Designing a minibinder for a Topo IIA-type catalytic domain-containing protein

How does a small protein grip a helical surface where leucines lie among charged side chains? Nonpolar groups gain from being covered, while buried charges need partners to repay the water they lose. That is the problem posed by this Topo IIA-type catalytic domain-containing protein from Aeromicrobium, whose sequence here may represent a single domain. All structures and binding effects described below are computed, and none is measured.

The target sequence: MDDEAHEYTDDDVRRILERLHILQALHDALQRWREVTDVIHSSTSEKHARGRLREFMGFDDVQAQAVMDIQVRRATAEDRERIRRDLDRMKDELAIALEQRRRRRP

The 76-residue starting binder: SSAEEEELGSRLANILAAISAASPSTQQRVINALSRKEKKALKKQVKKRIKKTPKDSEEGKNLREIKKELKKMLAQ

The predicted pose of the binder on its target:
Amino acid sequence: MDDEAHEYTDDDVRRILERLHILQALHDALQRWREVTDVIHSSTSEKHARGRLREFMGFDDVQAQAVMDIQVRRATAEDRERIRRDLDRMKDELAIALEQRRRRRP
Amino acid sequence: SSAEEEELGSRLANILAAISAASPSTQQRVINALSRKEKKALKKQVKKRIKKTPKDSEEGKNLREIKKELKKMLAQ
């Protein structure tokens, strides 16, 4: 495995964590897409919808806003599976990045 | 700060909850590689979530396993 040739910095760890935080919310929302769109459609404003999504899905503001920005073309089965694969890849990447960080510490 | 610790613990707990049961090795690798500060933040959040999660749920079982591992590692 050539992952040792890719050096992950502490800043890379932070970026991976931030991306995982968002991508997980997108995945979760797309898995429950009908419920999410019903919440949005019945809301009076974007702010109202974000608040309801935070309560309904357990999202924070950044996640709720990312879900509000989902393009409907990403809701297909193919795109949902692509997101799931990206999530799995990023979780493995996180493990590698954290292991490299651990080795740098005395 | 306490708010920063809460945010860190919450993000870590969400990521670990998202690791499927089919990837327990990845979950364990991530937990093992966390710093002591990160492990403490995660443990605090895991304890909170256990209280809100049904005992027999898969989520509840996973949370208790993570807590068990964290307790062992932090005792060292």

In the starting model, the binder's first helix lies against target L17, L20, H21 and K91. Its second runs along the target from K91 to R102, and its third reaches target R101. Every edit is made to the binder, and each variant is compared with the parent, the best design so far.

What does R29→H do in the second helix? The edit is predicted to be strongly deleterious. Binder R29 rests against target A95 and forms a salt bridge with target E99, whereas the variant has no reliable bound structure. Histidine, shorter and mostly uncharged, probably cannot replace that pairing. The parent stays.

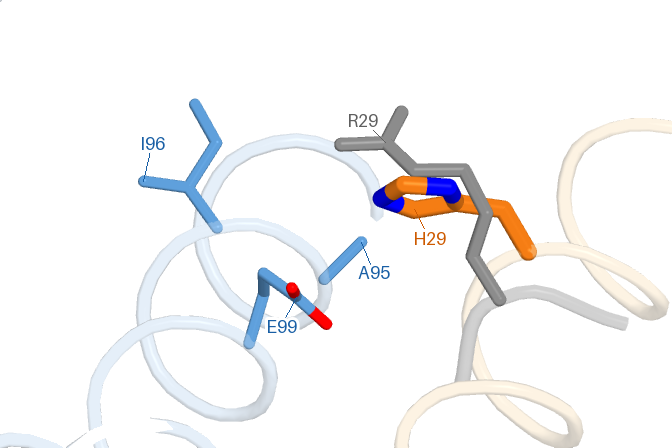
R29→H near target A95, I96 and E99, with the old side chain gray, the new one orange and target residues blue. Here and below, any dashes link polar atoms that lie close in one sampled model; the text follows the consensus of the predictions, so the two can differ.

How does A21→S fare in the loop after the first helix? Predicted binding is improved. Alanine makes no lasting contact, while serine hydrogen-bonds to target Q24 and K91. A hydroxyl seems to supply both polar side chains with a partner while adding little bulk. This variant becomes the parent.

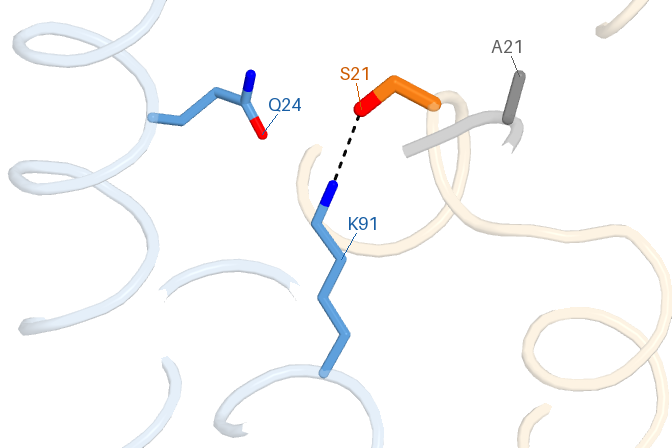
A21→S with target Q24 and K91, the old binder overlaid on the new pose.

What if R11→L in the first helix accompanies R29→H? The pair is expected to hurt. Leucine removes a positive charge near target R14 and R101, though it only grazes target L17 and R101, and binder I15 gains contact with target L98. H29 loses the bridge to target E99, the likelier source of harm given its effect alone. Neither edit is kept.

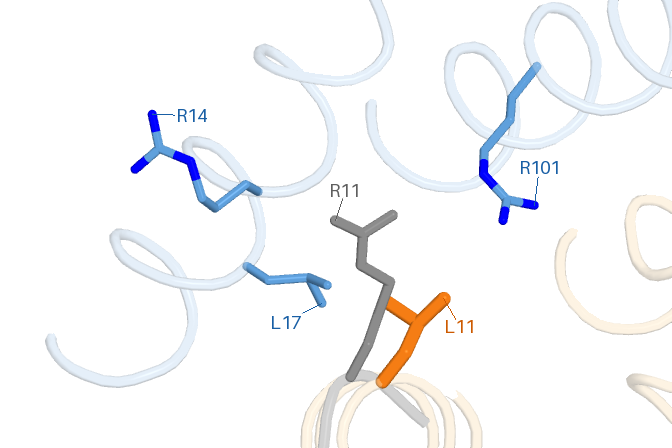
R11→L beside target R14, L17 and R101.

What comes of R11→Y with A18→M, both in the first helix? Predicted binding is essentially unchanged. Tyrosine lies against target L17 and hydrogen-bonds to target R101. Methionine reaches target L20 and H21, where alanine makes only light contact with the surface. Binder V30, however, loses target L94, so gains and losses may cancel. The parent is retained.

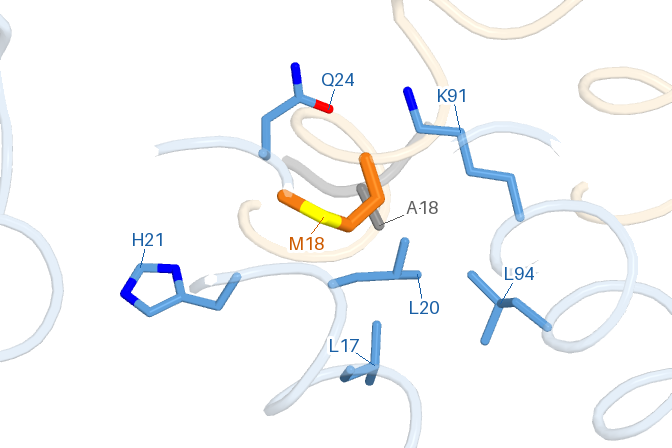
A18→M among target L17, L20, H21, Q24, K91 and L94.

Does E7→A, early in the first helix, matter? It is predicted to be neutral. Binder E7 sits near the like-charged target D60 in the starting model, but in this parent it has no consistent contact, and neither does alanine. The edit is set aside.

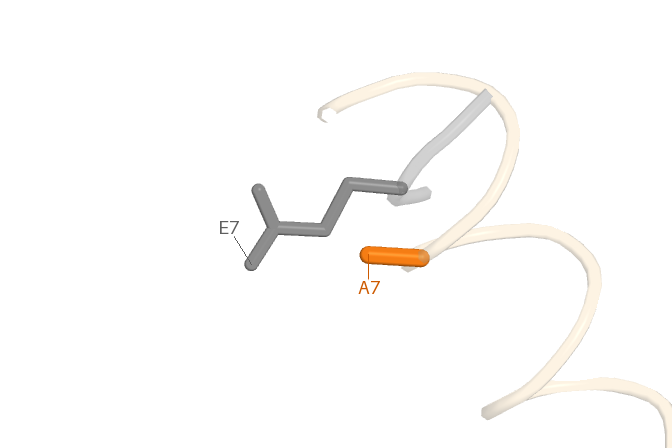
E7→A, with no target residue close enough to draw.

What happens with S2→A and N14→Q in the first helix and N32→D in the second? Together they are predicted to be beneficial. Position 2 stays off the interface, while the longer glutamine settles against target L17. D32 gives up a backbone hydrogen bond to target R102, though its negative charge may suit that neighborhood. Binder A18 also gains a backbone hydrogen bond to target K91. The credit cannot be divided, and all three edits enter the parent.

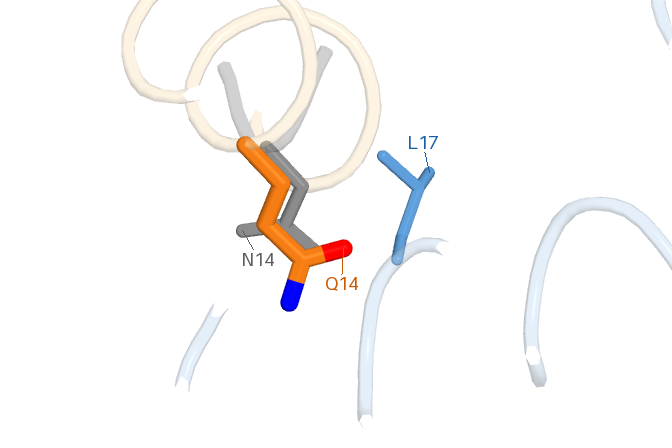
N14→Q next to target L17.

How do A18→D and R29→F perform together? Predicted binding is sharply reduced. The variant cannot be placed on the target with confidence. Aspartate would bring a charge close to target leucines, and phenylalanine cannot form a salt bridge with target E99. Either could be responsible, and both are dropped.

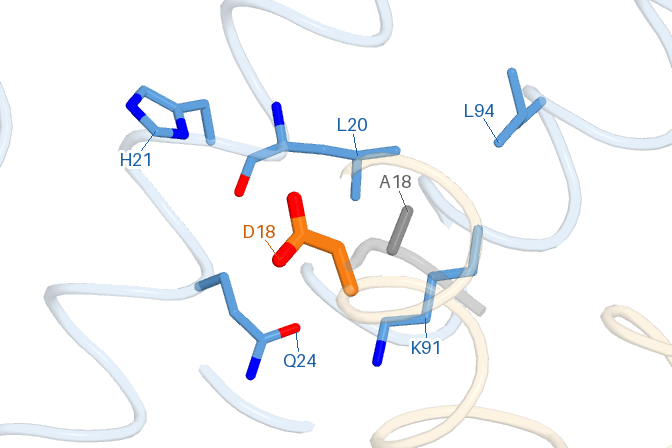
A18→D overlaid on the parent's pose, near target L20, H21, Q24, K91 and L94.

What about R29→H and D32→E, joined by E38→H in the third helix? These are expected to hurt badly. No dependable pose emerges. The edits remove the charges that pair with target E99 and R101, and R29→H is already damaging alone, so little can be inferred about the other two. The parent stands.

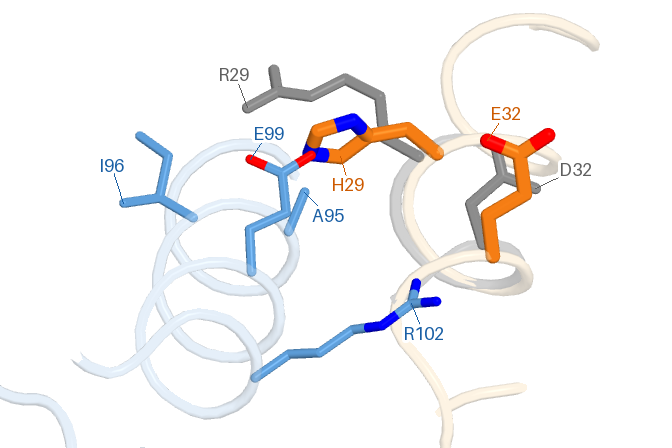
R29→H and D32→E overlaid on the parent's pose, near target A95, I96, E99 and R102.

What is the effect of D32→Y? Predicted binding stays about the same. Tyrosine lies against target R102 and hydrogen-bonds to it, where aspartate only brushes it, and binder R29 adds a bridge to target D92. Yet binder Q14, A18 and T26 lose contacts with target L17, K91 and D92, respectively, which may offset the gain. Aspartate stays.

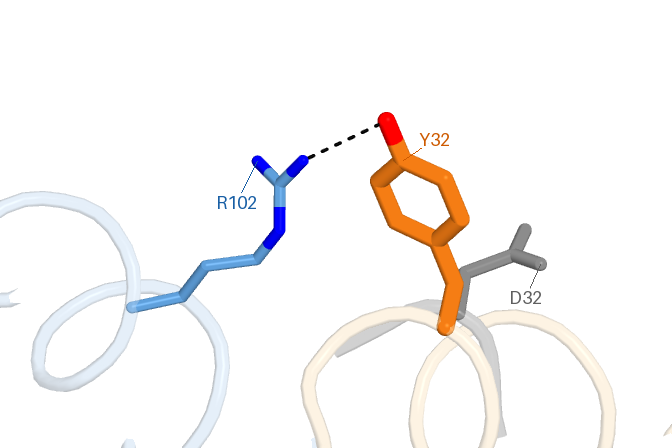
D32→Y alongside target R102.

How does A18→L combine with E38→D? The combination is predicted to be deleterious. Leucine meets target L20 and Q24, and the shorter acid still pairs with target R101, but the binder shifts. Binder L8 and Q14 find new contacts, while R29 loses target A95 and E99 and V30 loses target L94. The displaced second helix plausibly explains the cost. Both edits are discarded.

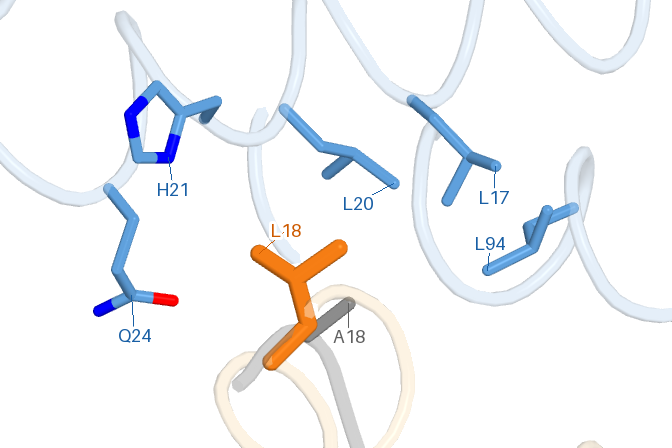
A18→L amid target L17, L20, H21, Q24 and L94.

What follows from D32→F with E38→R? The predicted loss of binding is large. There is no trustworthy complex to inspect. Since tyrosine is tolerated at position 32, suspicion falls more on E38→R, which turns attraction to target R101 into likely repulsion, but the edit is not tested alone. The parent carries on.

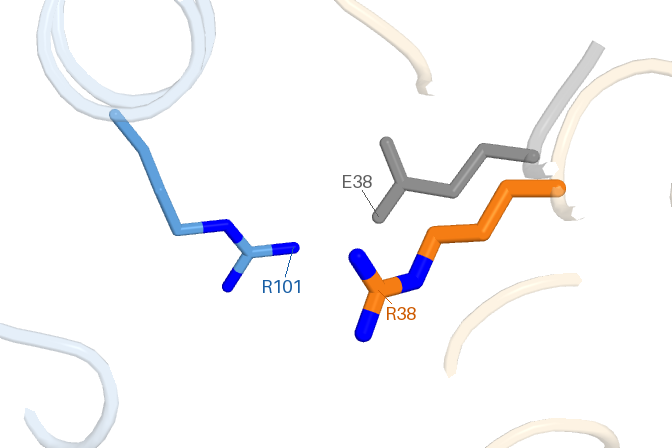
E38→R by target R101.

What do R11→E and, in the second helix, A33→E bring? Predicted binding is reduced. The glutamates form salt bridges with target R101 and R102, respectively, but E33 also sits near the negative target E99. Binder R29 switches from E99 to target D92, and V30 loses target L94 and L98. The new charge pairs apparently fail to repay this disruption, and neither is adopted.

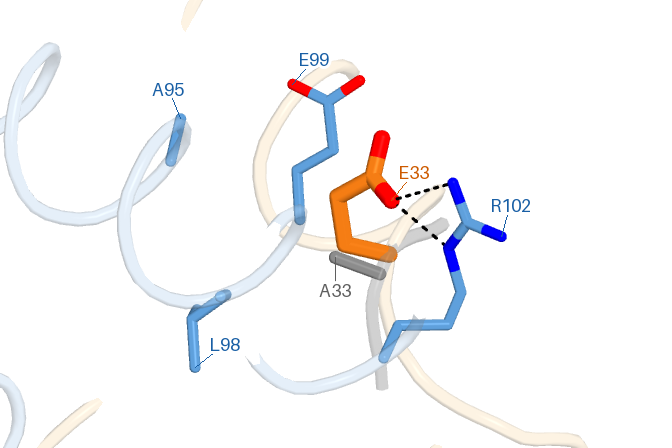
A33→E near target A95, L98, E99 and R102.

How does the binder respond to R11→A, I15→A and R29→P? The set is predicted to be highly deleterious. The binder takes a different pose, with A11 against target L17 and H21, and A15 against target L94 instead of L17. Proline lacks the bridge to target E99 and may also distort the second helix. The causes cannot be separated, and the parent remains.

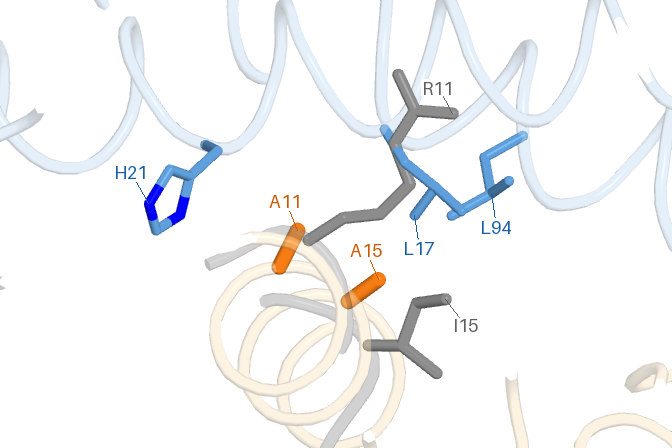
R11→A and I15→A with target L17, H21 and L94, the old binder overlaid on the new pose.

What if R11→L is paired with T26→V in the second helix? This is expected to help. Valine gives up threonine's hydrogen bond to target D92 but stays against target K91, whose long hydrocarbon stem can suit a nonpolar neighbor. Leucine again removes a positive charge near target arginines while making only light contact. Binder I15 gains target L98 as V30 loses target L94. Neither edit is isolated, and both pass into the parent.

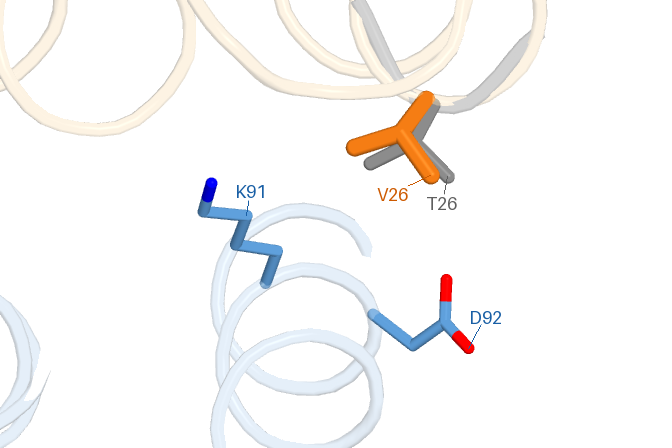
T26→V beside target K91 and D92.

What results from I15→V, R29→I and E38→D? Predicted binding falls steeply. No convincing bound arrangement is found. The edits shorten the side chain touching target L17 and L98, remove the partner of target E99 and shorten that of target R101. The result fits the other replacements of binder R29, though all three may contribute. None is kept.

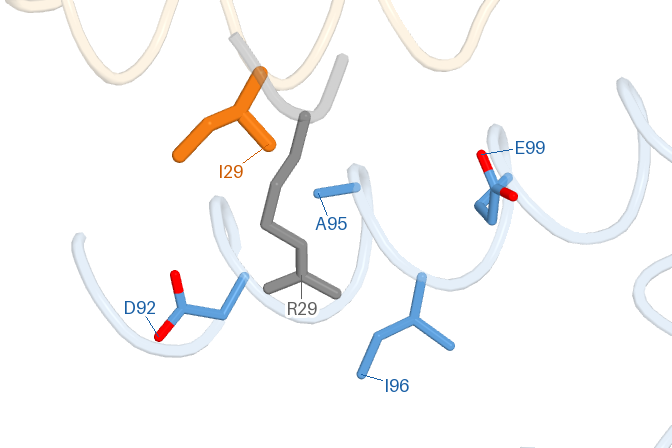
R29→I near target D92, A95, I96 and E99.

How does A22→V play out in the loop? It is expected to hurt considerably. Valine presses on target K91, which alanine only skims, but neighboring binder S21 loses its hydrogen bond to target Q24. The branched side chain may push the loop out of position. Alanine is retained.

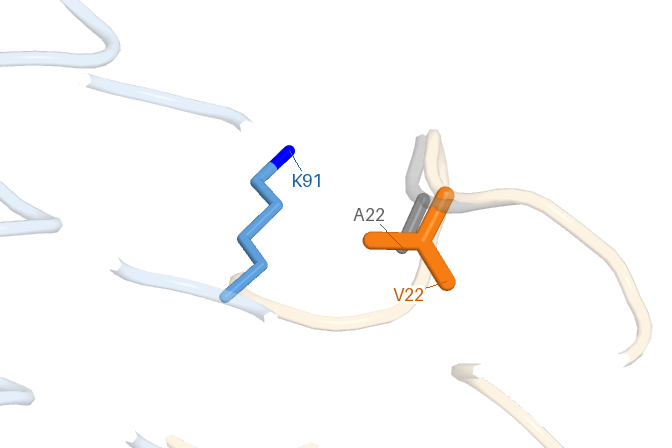
A22→V next to target K91.

What does A18→L do by itself? Predicted binding is greatly reduced. Leucine contacts target L20, and the position gains a backbone hydrogen bond to target K91, but binder Q14 loses target L17 and S21 loses target Q24. Because methionine is tolerated here alongside R11→Y, the trouble may be leucine's branched shape more than its size. The parent is unchanged.

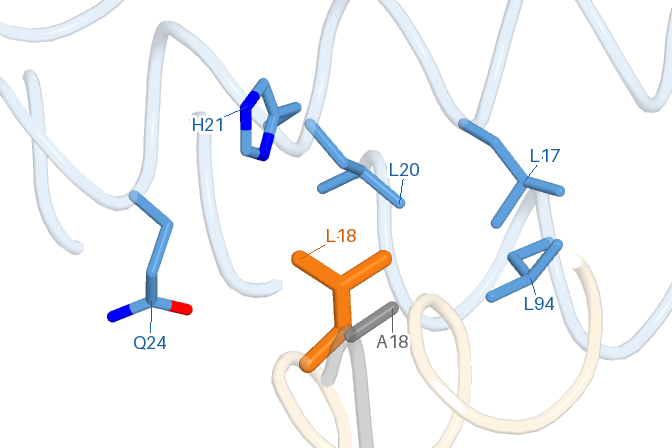
A18→L surrounded by target L17, L20, H21, Q24 and L94.

The best design overall carries S2→A, R11→L, N14→Q, A21→S, T26→V and N32→D. Its interface is modelled with confidence, and it is predicted to bind far better than the starting design.

Its sequence: SAAEEEELGSLLAQILAAISSASPSVQQRVIDALSRKEKKALKKQVKKRIKKTPKDSEEGKNLREIKKELKKMLAQ

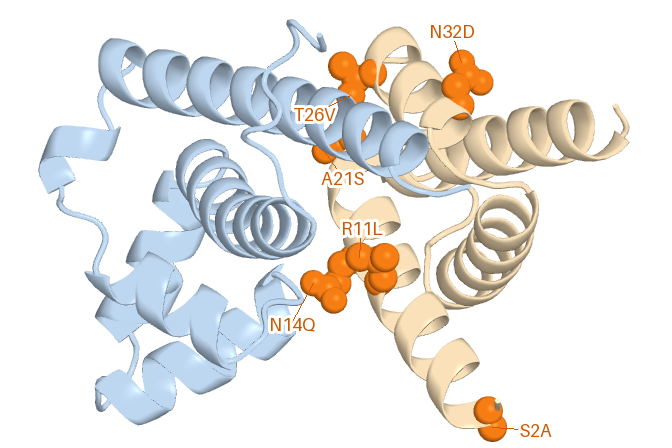
The final complex, with the target pale blue, the binder pale orange and side chains that differ from the start as orange spheres.

For this target, the predictions favor a nonpolar center held by a few well-placed polar links. Binder I15, V30 and A33 cover target L17, A95 and L98 between them. Arginine at binder position 29 pairs with target E99, and every variant replacing it is predicted to bind less well. A small hydroxyl at position 21 serves target Q24 and K91. Glutamate at 38 complements target R101, though its role is never isolated. Leucine at 11, glutamine at 14, valine at 26 and aspartate at 32 are favored as parts of combinations, and position 32 also accepts tyrosine.

The predictions argue against leucine at binder position 18 and valine at 22, where alanine fits. More tentatively, they disfavor an acid at 33, beside target E99, and a positive charge at 38, facing target R101. Above all, they favor adding a contact only where it leaves the links to target E99 and Q24 intact.